Our target was a SnoaL-like domain-containing protein from the fungus Clonostachys. Its site combined helices, strands and loops into a surface rich in aromatic and aliphatic side chains, with charged residues among them.

The target sequence: METTPAKDLEHDMKATTEKFLRAYVEATQQNDPTVFSATLTSDCRRYIGPPSFLAAMGLPEDFSFTNTEYEDLSRKDMAIWTITSASVKNITVDVANRKSAATSEYVGTLSDGSSFSRNLAWFLDFNEDGSKITRIYQLNDTQEAKDFRLKVEALQAQDGA

The starting design, a 71-residue minibinder with three helices: GKEEKQKKLEELQKEAKKKYLNYEKNPSKETEKEYKEAKEELKKYAKENSDDHGKLEREAYLFLFNLFASM

Every structure and change in binding described here was predicted by computer, not observed in an experiment. Each variant was made from the reference, the best design so far, and compared with it.

We began with binder mutation R58Y, which was predicted to be very harmful. From helix 3, the arginine had formed a salt bridge with target E69 and a hydrogen bond to the backbone of target S64. Tyrosine merely rested against E69, apparently a poor exchange for those polar links.

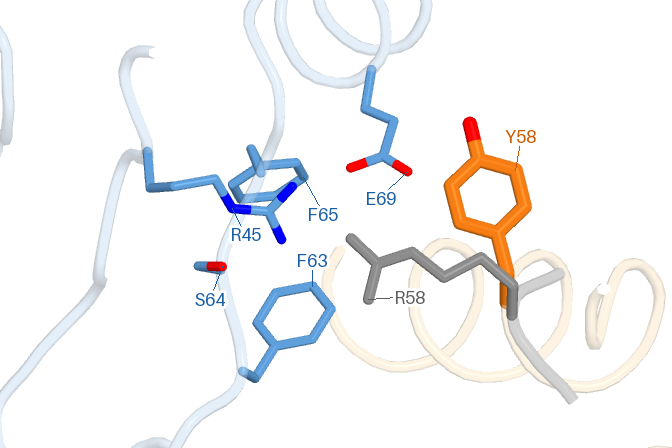
R58Y near target R45, S64 and E69, with the old side chain gray, the new one orange and target residues blue. The close-ups each come from a single predicted structure, whose polar contacts are dashed; the text goes by what most predictions agree on, which may be fewer bonds.

Y20N and L62M together were also predicted to be strongly harmful. In helix 1, asparagine lost the tyrosine's glancing contact with target K146 and L150. In helix 3, methionine met target F63, F65 and E69, just as leucine had. Neither mutation could be blamed separately.

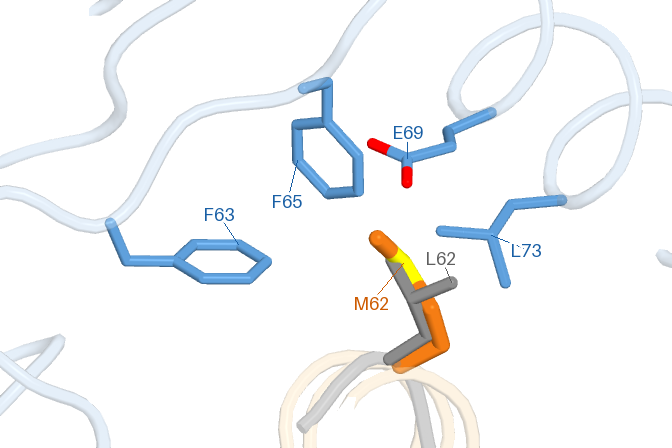
L62M beside target F63, F65, E69 and L73.

For F68Y, the prediction was a harmless change with no real gain. This helix 3 ring stayed against target F53, A56, M57 and K146, and tyrosine added a hydrogen bond to the A56 backbone. The reference kept phenylalanine.

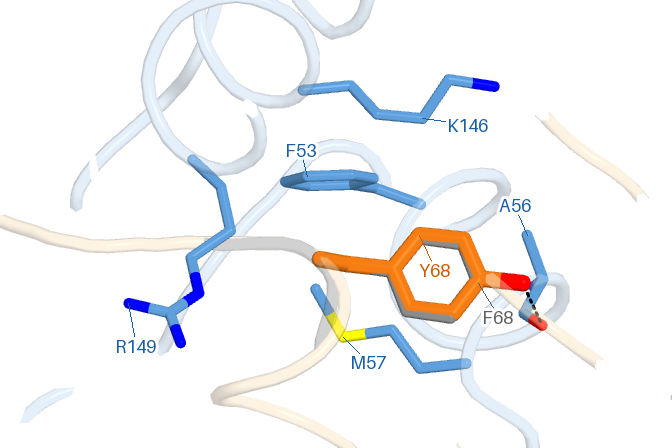
F68Y among target F53, A56, M57 and K146.

Next came L21K with L64Y, a pair predicted to be very harmful. Lysine in helix 1 turned packing against target E153 into a salt bridge, while position 64 still only grazed target M57 and L59. Elsewhere, binder E24 lost its salt bridge to target K146 and binder K43 its hydrogen bond to target G58, perhaps outweighing the gain.

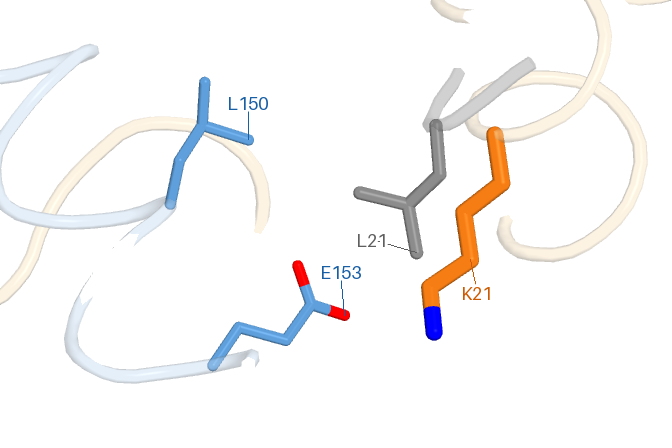
L21K beside target L150 and E153.

L67K, in helix 3, was predicted to do severe harm. Leucine had only brushed target R149, and the variant could not be placed reliably on the target. Repulsion between lysine and that arginine was one possibility, but there were no dependable contacts to confirm it.

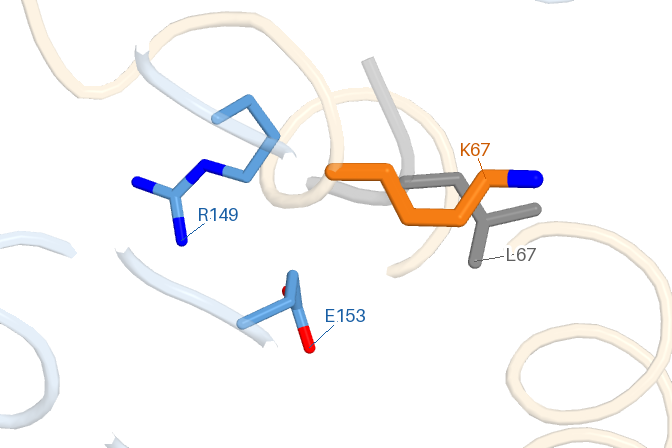
L67K near target R149 and E153.

In the binder's tail, A69W was predicted to be harmful. Alanine had touched only target F53; tryptophan also reached target I48, Y70 and L73 and hydrogen-bonded to N140. However, binder F65, F68 and S70 each lost a contact, suggesting that the bulky ring disturbed its neighbours.

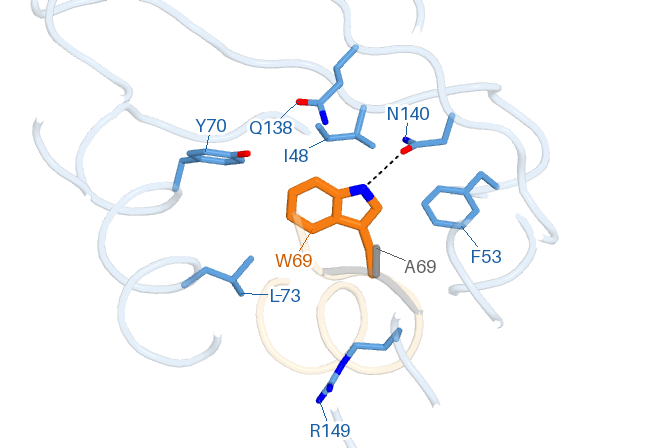
A69W among target I48, F53, Y70, L73 and N140.

The helix 1 pair K17R and Y20F came out as very harmful in the prediction. Arginine preserved the salt bridge to target E153, and phenylalanine settled against target L150. Binder L21 left E153, and binder S70 switched its hydrogen bond from target R149 to W81, but these shifts hardly explained so large a loss.

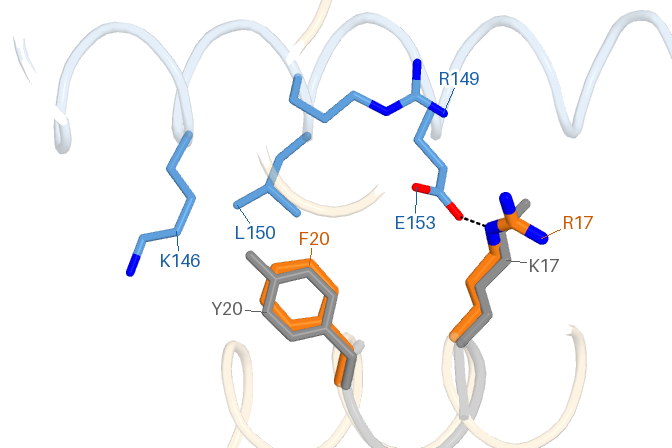
K17R and Y20F with target K146, R149, L150 and E153.

Combining L62Y with S70Y was predicted to be severely harmful, and no trustworthy arrangement of the complex emerged. In the tail, serine had hydrogen-bonded to target D77 and R149 while lying against F148. Tyrosine may have been too large there, although the pair did not isolate that effect.

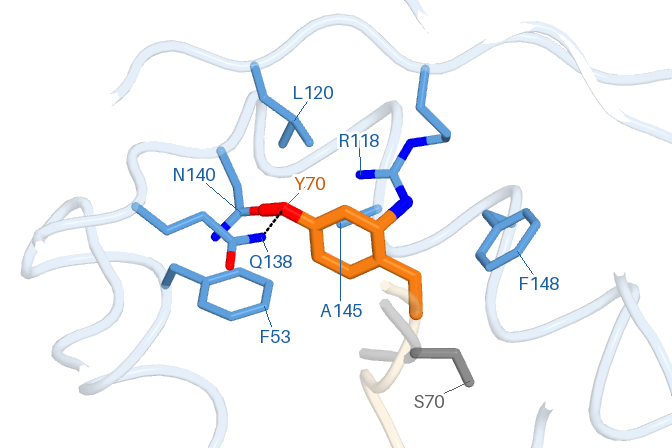
S70Y with target F53, R118, Q138 and F148.

K17Y with M71I was likewise predicted to be very harmful. Tyrosine replaced the salt bridge to target E153 with a hydrogen bond. At the binder's last position, isoleucine retained target Y24, W81, R118 and F148 but lost methionine's contacts with I83 and Y106. Either the lost charge or the shorter reach could have mattered.

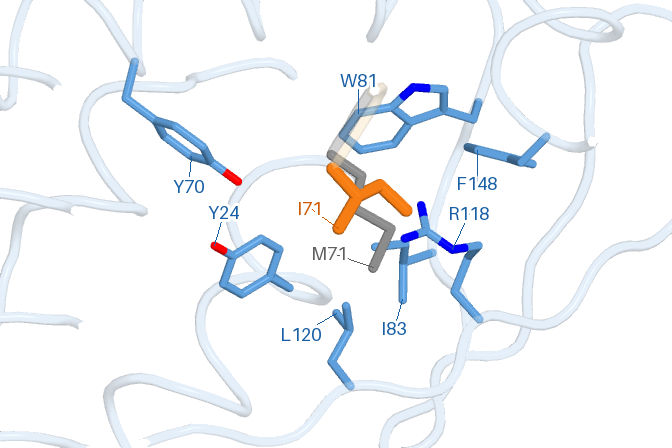
M71I among target Y24, W81, I83, R118 and F148.

F65Y and N66R, adjacent in helix 3, were together predicted to be helpful. Tyrosine kept most of phenylalanine's hydrophobic neighbours, including target I48, M57 and F65. Asparagine had touched target L73 and made a backbone hydrogen bond with target R149. Arginine kept both and added a salt bridge to target D77, a hydrogen bond to Q156 and packing against K76 and R149. Its reach offered a plausible explanation, though neither mutation was tested alone. Both entered the reference.

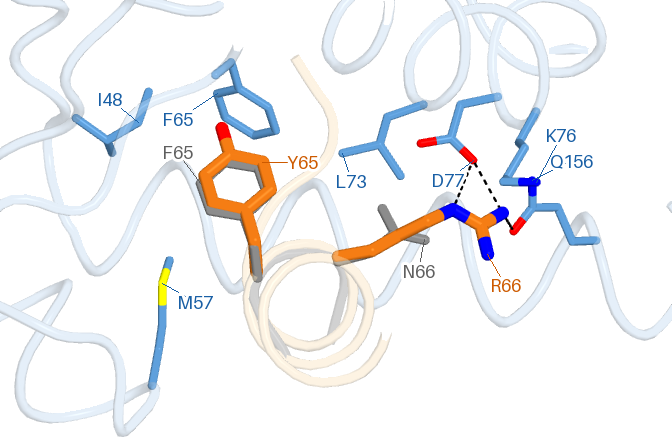
F65Y and N66R with target I48, M57, F65, L73, D77 and Q156.

On this new reference, R58Q was predicted to be harmless but no improvement, and was not kept. Glutamine preserved the bond to the target S64 backbone and replaced the salt bridge to target E69 with a hydrogen bond. Set beside the earlier tyrosine, this suggested that the polar links mattered more than the charge.

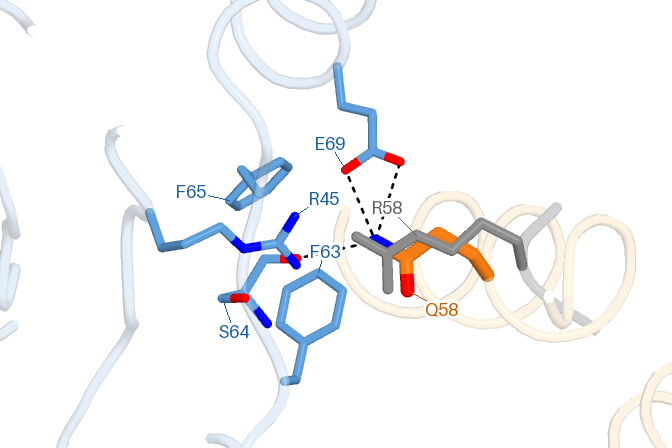
R58Q near target R45, S64 and E69.

L62Y, now on its own, was predicted to be harmful. Tyrosine kept leucine's packing against target F63, F65, E69 and L73 and even hydrogen-bonded to E69. Binder L21 lost touch with target E153, but the local contacts gave no clear reason for the decline.

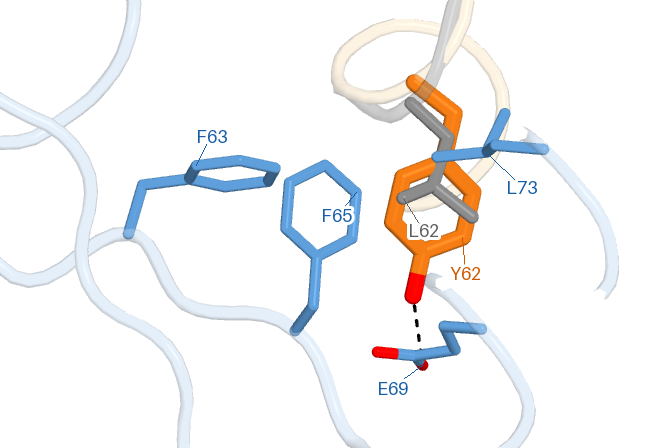
L62Y beside target F63, F65, E69 and L73.

Harm was also predicted for L62E with R66E. Glutamate at 62 gave up leucine's packing and brought a negative charge close to target E69. Glutamate at 66 found a salt bridge with target K76 but surrendered arginine's links to D77 and Q156. Both changes may have contributed.

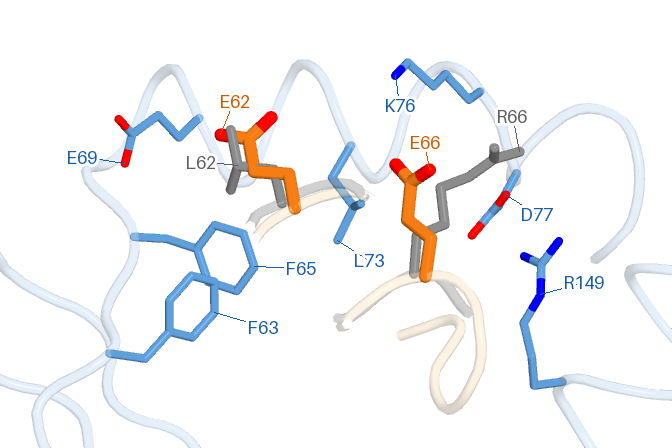
L62E and R66E with target F63, F65, E69, K76 and D77.

S70E was predicted to be highly harmful. Serine had hydrogen-bonded to target D77 and W81 in this reference. Glutamate lost both bonds and sat close to the negative D77, a cost that its new salt bridge to target R149 apparently could not repay.

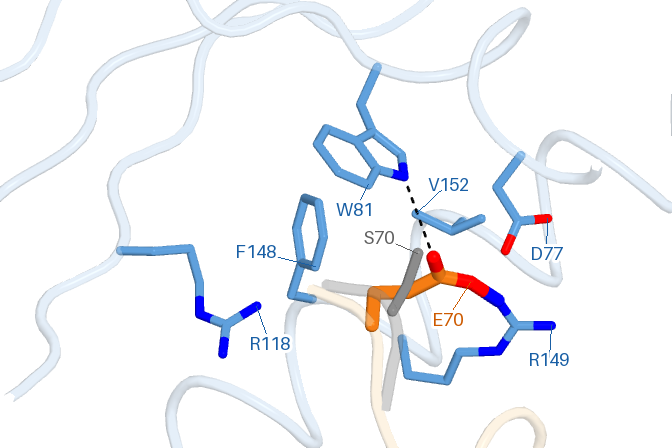
S70E among target D77, W81, F148 and R149.

A pair of tryptophans, Y65W and R66W, was predicted to be harmful. The first gained target F53 but lost L59 and F63. The second still lay along target L73, K76 and R149, but lacked the D77 salt bridge and Q156 hydrogen bond. Added bulk seemed not to compensate.

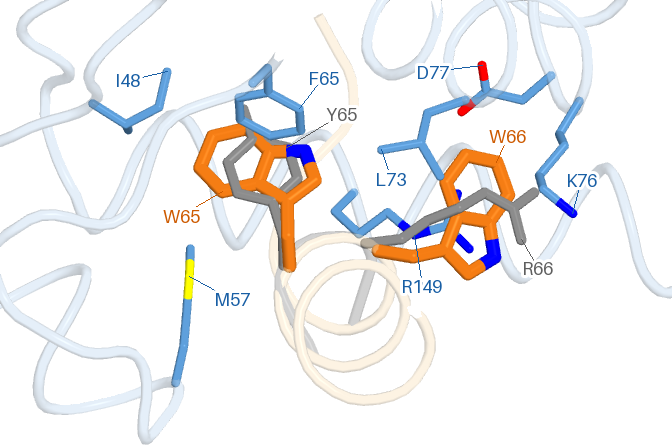
Y65W and R66W with target I48, M57, L73, K76, D77 and R149.

Back in the tail, A69R was predicted to be very harmful. Arginine kept alanine's contact with target F53 and hydrogen-bonded to Q138, but placed its charge near target R118. Together with the tryptophan result, this pointed to a position suited to a small residue, with repulsion perhaps adding to the penalty.

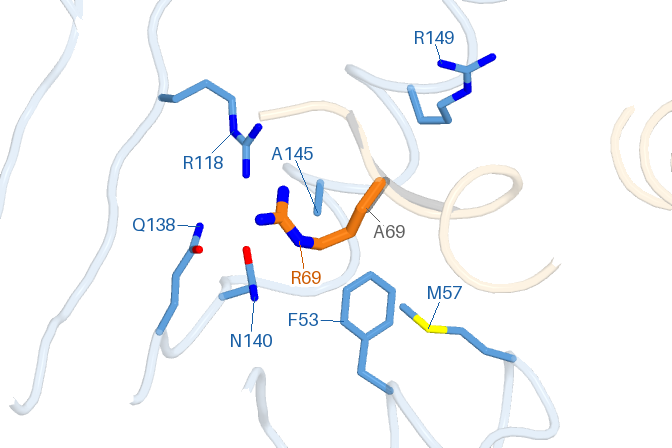
A69R near target F53, R118 and Q138.

In helix 2, K39R was predicted to be helpful. Like lysine, arginine hydrogen-bonded to the target A56 backbone and touched G58, but it also lay against M57. Binder Y35 gained its own bond to the A56 backbone, and binder Y65 reached target L73. A closer fit here may have outweighed some lost helix 1 packing, and the mutation joined the reference.

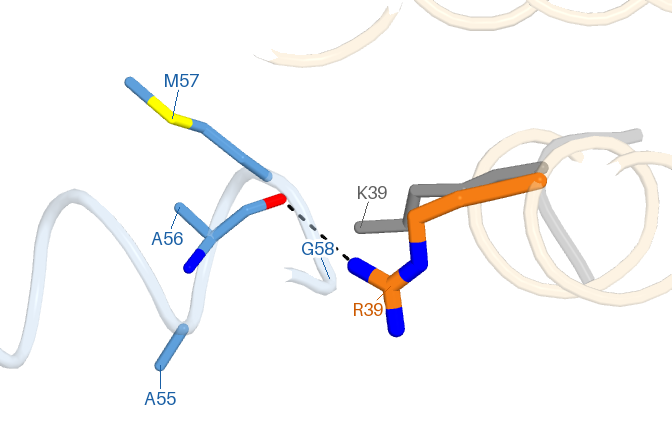
K39R beside target A55, A56, M57 and G58.

L62F with L64A was predicted to be harmful. Phenylalanine added target F63 to leucine's contacts with F65 and E69, and alanine touched target M57 as well as L59. Binder R39, however, lost its packing against M57, a possible cost that could not be assigned to either mutation.

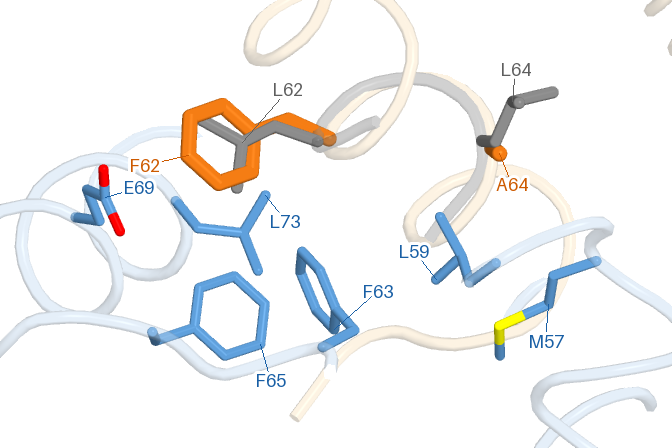
L62F and L64A with target M57, L59, F63, F65 and E69.

The best design therefore carried K39R, F65Y and N66R. It was predicted to bind far better than the start, with a confidently modelled interface.

Its sequence: GKEEKQKKLEELQKEAKKKYLNYEKNPSKETEKEYKEAREELKKYAKENSDDHGKLEREAYLFLYRLFASM

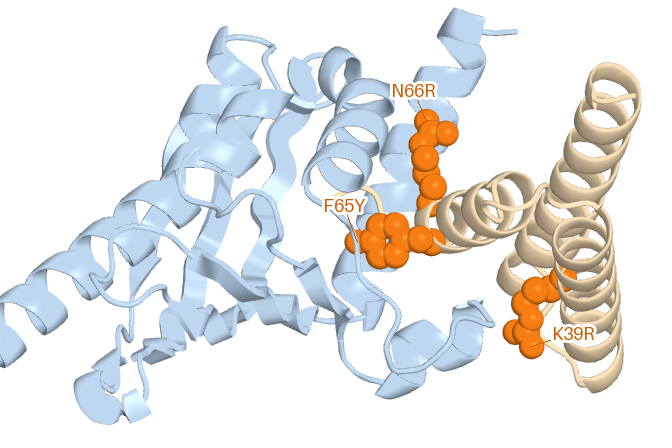
The final complex, with the target pale blue, the binder pale orange and side chains differing from the start as orange spheres.

So what did this target want from a binder? The predictions favored an aromatic face on helix 3, with binder Y61, Y65 and F68 covering the hydrophobic surface around target I48, F53, M57 and L59; tyrosine served equally at 68. Leucine remained preferred at 62. Around that core, they favored polar links: arginine or glutamine at 58 for target S64 and E69, arginine at 66, alongside Y65, for target D77 and Q156, and arginine at 39 against target A56 to G58. Binder K17 and E24 supplied salt bridges to target E153 and K146.

In the tail, the predictions favored a small A69, a hydrogen-bonding S70 and a long, flexible M71 reaching target Y24, W81 and Y106. They argued against bulk at 69 and 70, negative charge beside target E69 or D77, positive charge at 67 or 69, and trading established polar links for a larger ring.